# Designing a minibinder against a winged helix-turn-helix regulator

The target was a winged helix-turn-helix transcriptional regulator from Thermoproteota, and the sequence used may represent a single domain of it.

Target sequence: MPEKAEHIQGYVKALRPGIHEEDSTLVVVGEEYIYRVASALASPTRIRILQELLNREADIGEIAEMIGQSKANASTQVKRLEEAGLVKTEYRPGTRGVRKVVRTAVKEVRIILTPP

The site combined a β-strand with a neighbouring helical surface. The binder, an 81-residue miniprotein, paired its first strand with the target's strand and laid two helices against the helical surface.

Starting binder sequence: NEEDEEIVEVVIDLKSKVKPILEAKSNSPEIRKAKLLFILIAEILQKVFDFQEAISKGELPYNPNDNEGEKALAALFKAFQ

Backbone model:
């Protein structure tokens, strides 16, 4: 029954376990999803990528140069971020075929730890 | 009755700050667990943000396979099962 549930539901009402995008905030509910998102953030390399993406879009090659690693490594880092909902990717025309361009609209992550 | 359910959450500003938000006056077992998870997750993530900043300033060596934060989270979640 609703004790302070209306207050909690006023902030997270209608949120099921999952990764939810609310404007520039990613709201994360449920242990499975919390672990996925927190683990994606628990890397200085991935934080570096995210912080650069707050300033501009970048393709996989540019991200590889930014972190000083191979394109394969950069692609793996981006996949971890994409699976957590922290970035989005799309393909665009480039000089030698297509570019995988990475962007983010997420400025803030809210991890909800209160049990439902 | 206004204190029966409360909010414990971690807010992460991706630019550099992990901000704990506690609106919980109860010490029920569930809320105590949430508060402990909150503190530990926030500490782990803030340390990761601090490491990234130190690496970018040249104060720590860069490590592209930097899985220490993930290991800490995995241990935390396993301990709380």
């Amino acid at each position: 029954m609703p004790e302070k549930a209306e207050h909690i539901q006023g902030y997270v009402k209608a949120l099921r376990p999952g990764i939810h995008e609310e404007d520039s905030t990613l709201v994360v509910v449920g242990e499975e999803y919390i672990y996925r998102v927190a683990s994606a953030l628990a890397s200085p390399t991935r934080i570096r990528i995210l912080q650069e993406l707050l300033n501009r879009e970048a393709d996989i090659g540019e991200i590889a140069e930014m972190i000083g690693q191979s394109k394969a490594n950069a692609s793996t880092q981006v996949k971890r971020l994409e699976e957590a909902g922290l970035v989005k990717t799309e393909y665009r025309p480039g000089t030698r075929g297509v570019r995988k361009v990475v962007r983010t609209a997420v400025k803030e992550v809210r991890i909800i730890l209160t049990p439902p | 009755n206004e204190e029966d359910e409360e909010i414990v959450e971690v807010v992460i500003d991706l630019k550099s700050k992990v901000k704990p938000i506690l609106e919980a006056k109860s010490n029920s077992p569930e809320i105590r667990k949430a508060k402990l998870l909150f503190i530990l997750i926030a500490e782990i993530l803030q340390k990761v943000f601090d490491f990234q900043e130190a690496i970018s300033k040249g104060e720590l060596p860069y490590n592209p396979n930097d899985n220490e934060g993930e290991k800490a989270l995995a241990a935390l979640f396993k301990a709380f099962q």

All structures and outcomes here were computed, and none came from measurement. Each design added one mutation to the reference, meaning the best design up to that point. All mutations were in the binder.

## Valine 10 to phenylalanine

Val10, in the binder's first strand, formed a backbone hydrogen bond with target Ile111. The mutation to phenylalanine was predicted to be strongly detrimental, and the starting design remained the reference.

No reliable bound arrangement emerged. Valine is compact and favors strands, whereas a bulky ring may have crowded the place where the two backbones met.

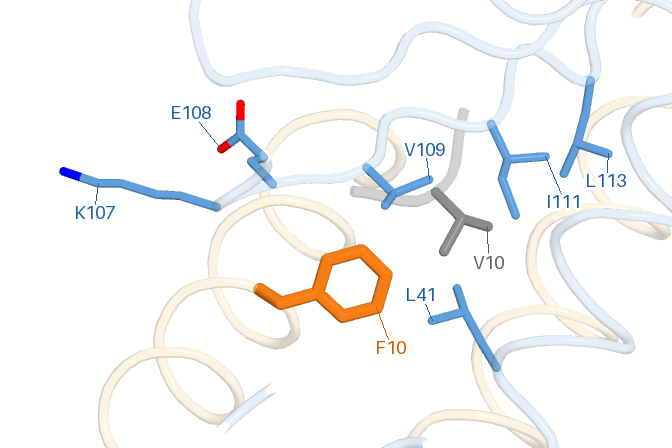
Valine 10 to phenylalanine is overlaid on the reference pose, with the old side chain gray, the new one orange and target residues, including Val109, Ile111 and Leu113, blue. The close-ups each come from a single predicted structure, whose polar contacts are dashed; the discussion ignores those that don't recur across predictions.

## Lysine 15 to isoleucine

Lys15, in the loop after the first strand, hydrogen-bonded through its backbone to target Gln51. Isoleucine gave a large regression in predicted binding and was not kept.

The complex could not be modelled with confidence. Even a backbone contact can depend on the side chain, and isoleucine, which branches close to the backbone, may have disfavored the required loop shape.

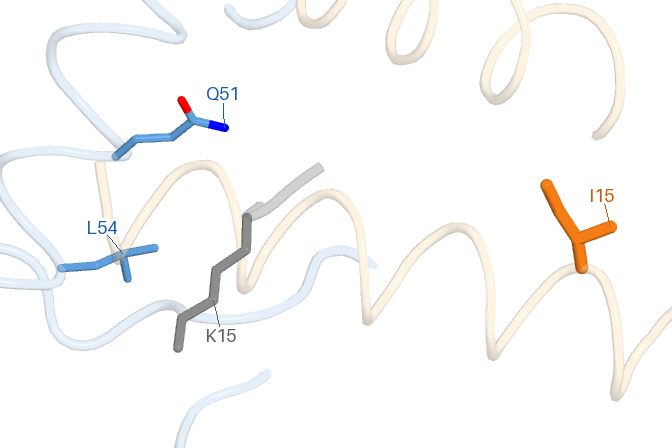
Lysine 15 to isoleucine is overlaid on the reference pose near target Gln51 and Leu54.

## Phenylalanine 38 to glutamine

Phe38, in the binder's first helix, rested against target Leu113. Against the reference, the glutamine design was expected to lose heavily on binding, so phenylalanine stayed.

The binder had no dependable placement. A flexible, polar amide was probably a poor substitute for a hydrophobic ring beside leucine.

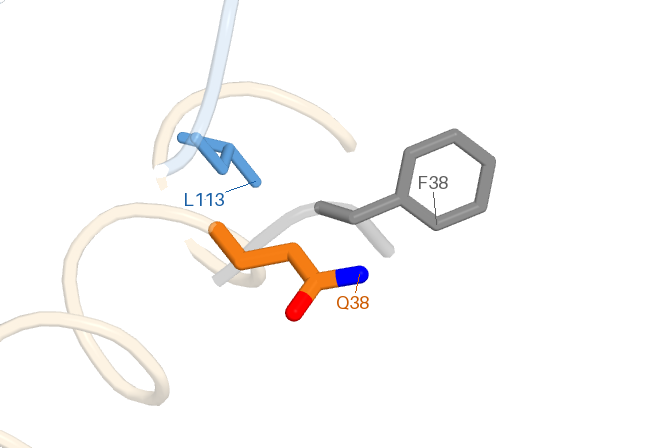
Phenylalanine 38 to glutamine is shown with target Leu113.

## Phenylalanine 49 to leucine

Phe49, further along the first helix, touched target Ile47. With leucine, predicted target engagement was comparable to that of the reference, which was retained.

Leu49 still met Ile47, and binder Leu14 gained a contact with target Leu50. A smaller hydrophobic side chain apparently served as well as the ring.

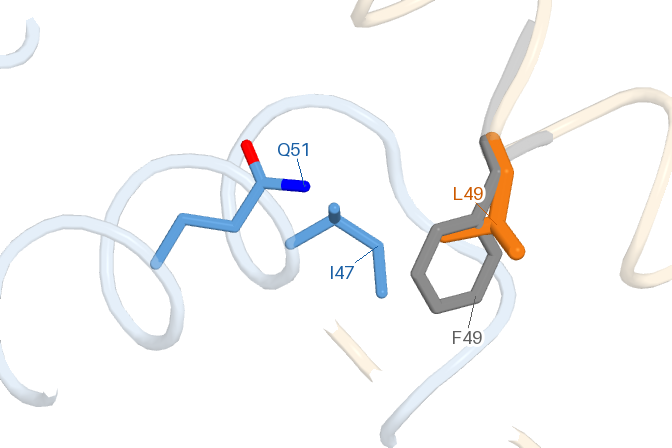
Phenylalanine 49 to leucine is shown with target Ile47 and Gln51.

## Glutamine 52 to leucine

Gln52, in the first helix, lay across target Pro44, Ile47 and Arg48. Leucine sharply lowered predicted affinity and was set aside.

Of those partners, Leu52 kept only Ile47, and binder Phe77 lost its contact with target Glu31. Glutamine's reach and polar tip may have suited this partly nonpolar, partly charged patch better than a branched hydrocarbon did.

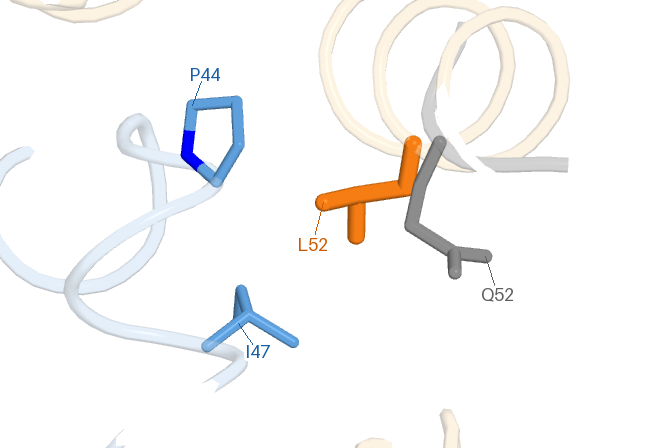
Glutamine 52 to leucine is shown near target Pro44 and Ile47, with the reference binder overlaid on the new pose.

## Leucine 73 to tyrosine

Leu73, in the binder's second helix, sat against target Ala38. The computed verdict on tyrosine was detrimental, and leucine stayed.

Tyr73 reached both Ala38 and Ala42 of the target. Binder Leu45 lost its contact with Ala42, while binder Ile41 gained one with target Leu113. The larger ring may have displaced Leu45, so a residue's added contact could come at a neighbour's expense.

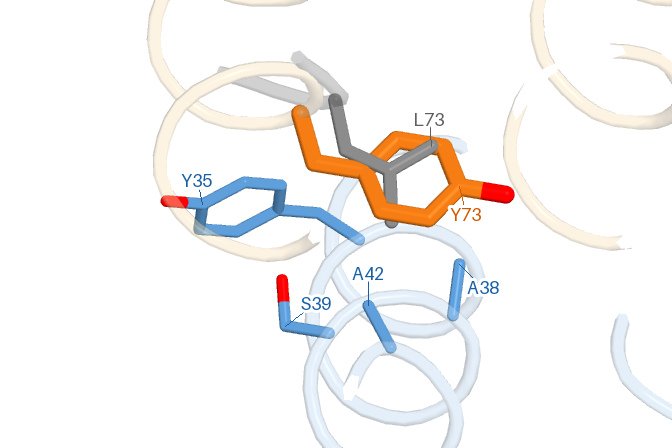
Leucine 73 to tyrosine is shown with target Tyr35, Ala38, Ser39 and Ala42.

## Isoleucine 12 to lysine

Ile12, in the first strand, shared a backbone hydrogen bond with target Val109 and nestled against Val109 and Ile111. Lysine was modelled as a severe regression and was not carried forward.

No trustworthy complex was obtained. Placing a charge among these hydrophobic side chains probably cost too much, because lysine would have had to shed water there.

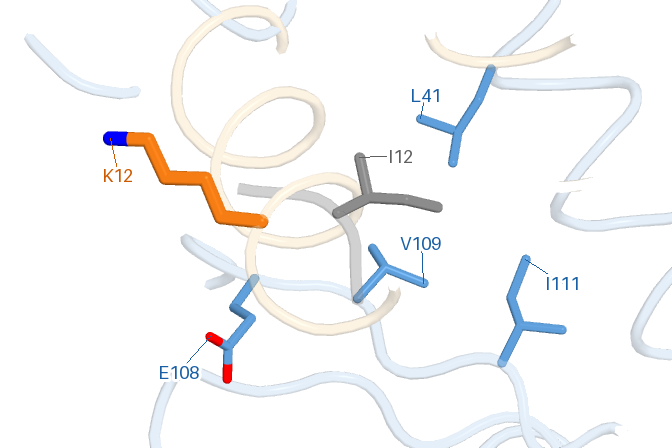
Isoleucine 12 to lysine is overlaid on the reference pose near target Leu41, Val109 and Ile111.

## Valine 10 to aspartate

Val10, the backbone partner of target Ile111, was next mutated to aspartate. This design was predicted to lose to the reference by a wide margin and was dropped.

Its position on the target was uncertain. Aspartate is charged and a poor strand former. Together with the phenylalanine result, this suggested a need for a side chain both compact and nonpolar.

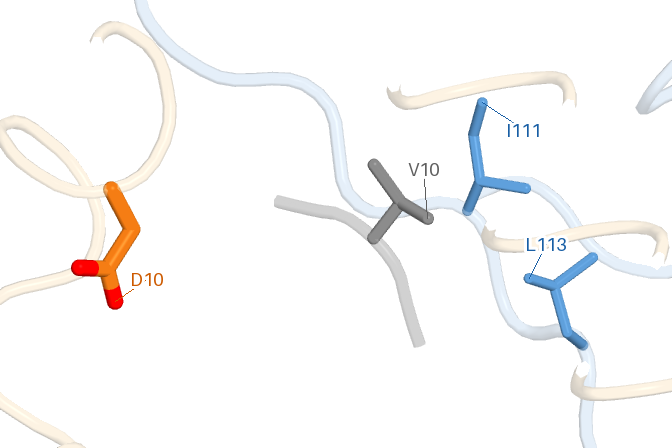
Valine 10 to aspartate is overlaid on the reference pose near target Ile111 and Leu113.

## Phenylalanine 38 to tyrosine

This mutation added a hydroxyl to the Phe38 ring, which touched target Leu113. Modelled target engagement was greatly reduced, and the reference stood.

Tyr38 still touched Leu113, so the contacts did not explain the loss. Since glutamine also fared badly, the position may have been intolerant of polar groups.

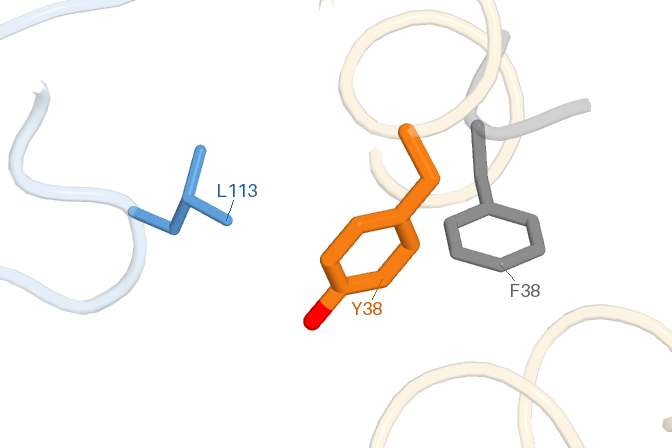
Phenylalanine 38 to tyrosine is shown beside target Leu113, with the reference binder overlaid on the new pose.

## Glutamine 52 to phenylalanine

Gln52, which spanned target Pro44, Ile47 and Arg48, was mutated to phenylalanine. Predicted affinity fell far below the baseline, so glutamine was retained.

The prediction did not settle on a convincing complex. Both hydrophobic replacements had now fared poorly, suggesting that glutamine's polarity or slender shape mattered more than added nonpolar surface.

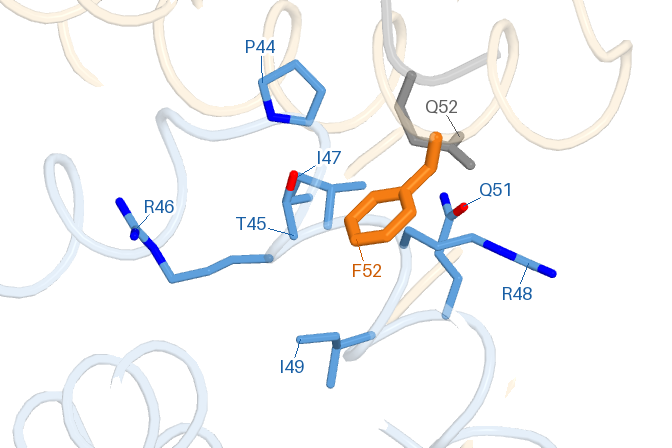
Glutamine 52 to phenylalanine is overlaid on the reference pose near target Pro44, Ile47 and Arg48.

## Phenylalanine 51 to lysine

Phe51, in the first helix, only grazed target Pro44. The mutation to lysine was predicted to be beneficial, and this design became the reference.

Lys51 made fuller contact with Pro44. Lysine's hydrocarbon stem can lie against a proline ring while its charged tip stays in water. The gain may have come from that closer fit, or from removing a poorly buried aromatic ring.

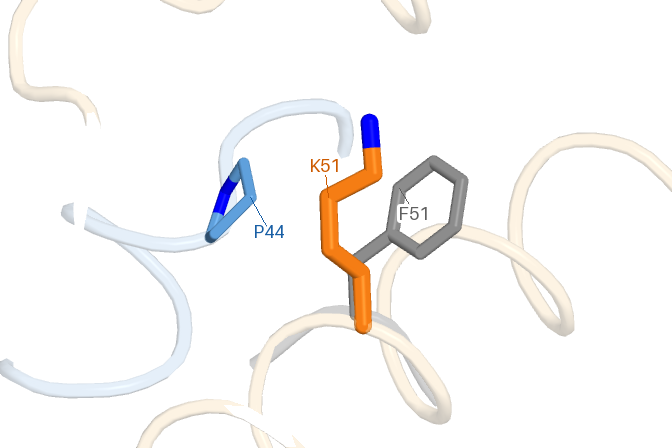
Phenylalanine 51 to lysine is shown with target Pro44.

## Phenylalanine 49 to aspartate

In the reference now carrying Lys51, Phe49 still leaned on target Ile47. Aspartate brought a regression in predicted binding and was not kept.

Asp49 merely brushed target Ile47 and Gln51, and the backbone of binder Leu14 lost its hydrogen bond to Gln51. Given that leucine had been tolerated, the likely requirement was hydrophobic cover for Ile47.

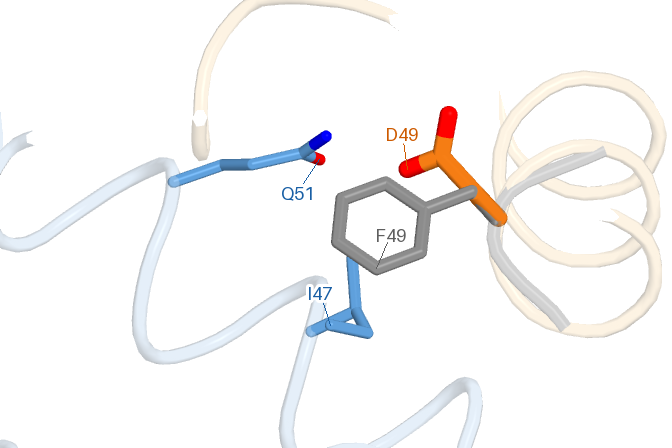
Phenylalanine 49 to aspartate is shown with target Ile47 and Gln51.

## Serine 16 to glycine

Ser16, in the binder's second strand, had only marginal contact with target Gln51. The glycine design was expected to win on binding and became the reference, carrying both Lys51 and Gly16.

Gly16 also scarcely met Gln51, and binder Lys15 lost a contact with target Leu54, so the contacts did not account for the gain. Glycine allows unusual backbone angles and may have eased strain in the preceding loop.

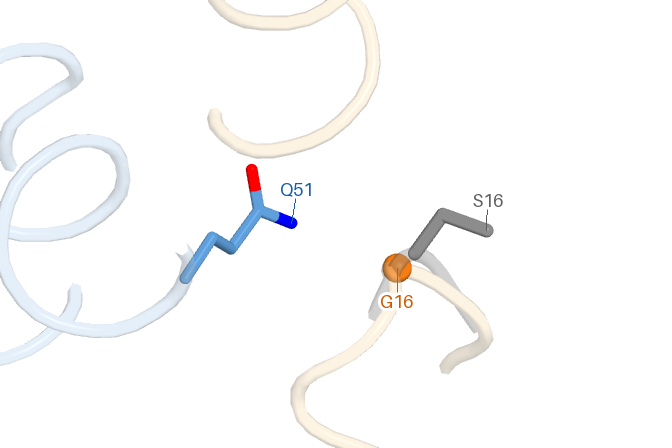
Serine 16 to glycine is shown with target Gln51.

## Lysine 51 to valine

Binder Lys51, resting on target Pro44, was mutated to valine. Computed target engagement was about the same, and lysine stayed.

Val51 preserved the Pro44 contact. Target Ile111 gained contacts with binder Val10 and Ile41 but lost that with binder Ile12. The tie suggested that lysine's advantage over phenylalanine owed more to losing the bulky ring than to gaining a charge.

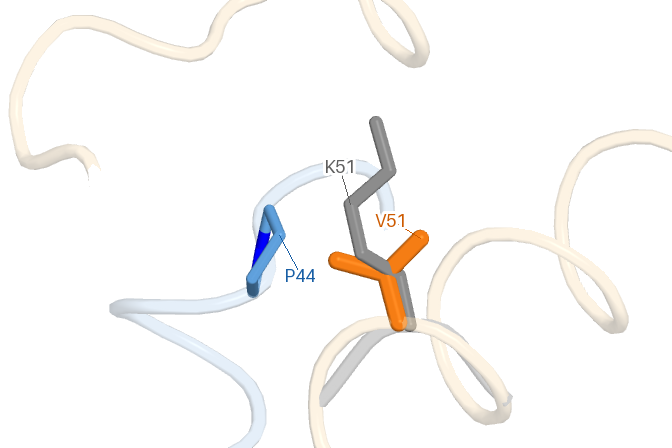
Lysine 51 to valine is shown with target Pro44.

## Valine 8 to methionine

Val8, in the first strand, met target Leu113 through both a backbone hydrogen bond and packing. Methionine kept predicted affinity near the baseline and was not adopted.

The hydrogen bond survived, although binder positions 8 and 34 both lost their packing against Leu113. Backbone pairing probably mattered more than side-chain fit at this end of the strand.

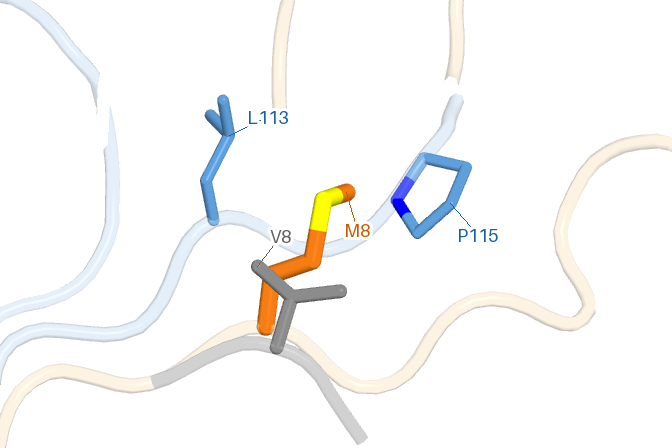
Valine 8 to methionine is shown with target Leu113 and Pro115.

## Valine 48 to glutamate

Val48, in the first helix, contacted target Ala42, Ser43 and Pro44. The mutation to glutamate was predicted to be inconsequential, leaving the reference unchanged.

Glu48 retained only Ala42. Binder Asp66 lost its contact with target Pro44, while binder Leu73 gained one with target Ser39. The position may have been open enough for the carboxylate to reach water.

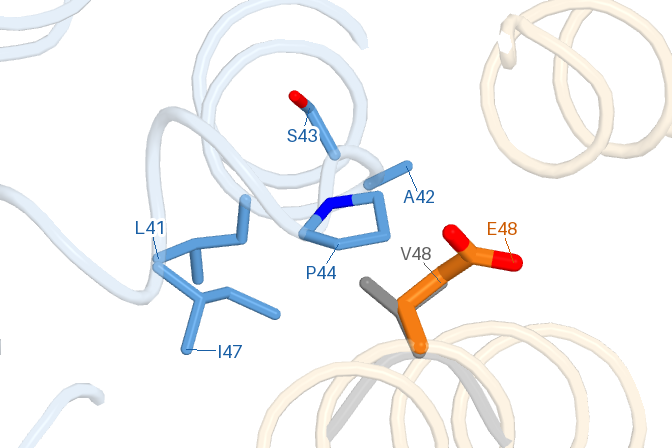
Valine 48 to glutamate is shown with target residues including Ala42, Ser43 and Pro44.

## The final design

The best design combined phenylalanine 51 to lysine with serine 16 to glycine. It was predicted to bind far better than the start, and its interface was modelled with confidence.

Final binder sequence: NEEDEEIVEVVIDLKGKVKPILEAKSNSPEIRKAKLLFILIAEILQKVFDKQEAISKGELPYNPNDNEGEKALAALFKAFQ

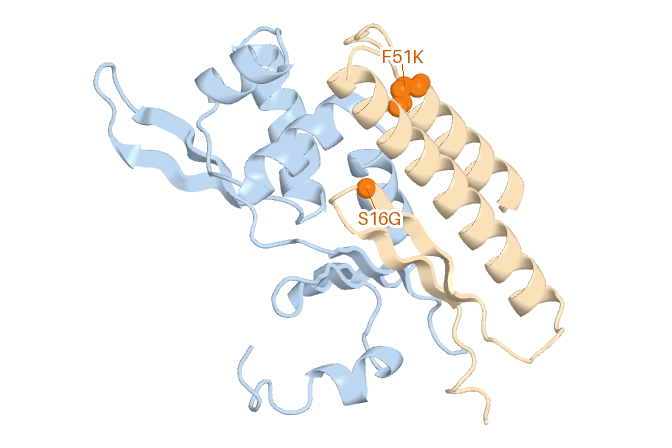
The whole final complex is shown with the target pale blue, the binder pale orange and the side chains that differ from the start as orange spheres.

## What this target wants from a binder

The predictions favored a binder strand paired with the target's strand through the backbones of positions 8, 10 and 12. Compact, nonpolar Val10 and hydrophobic Ile12 were preferred, while position 8 also accepted methionine. Beyond the strand, lysine was favored over isoleucine at 15, and glycine over serine at 16.

On the binder's helices, the predictions favored phenylalanine at 38 against target Leu113, a hydrophobic residue at 49 against target Ile47, and glutamine at 52 across target Pro44, Ile47 and Arg48. Lysine or valine suited position 51, and valine or glutamate suited 48. Modelled salt bridges joined binder Glu9 to target Arg110 and binder Glu70 to target Arg46 and Arg80, but no mutation tested their importance.

The predictions argued against charge at binder positions 10, 12 and 49, polar groups at 38, hydrophobic replacements at 52, and aromatic bulk at 10, 51 and 73. Each of these preferences rested on only a few substitutions.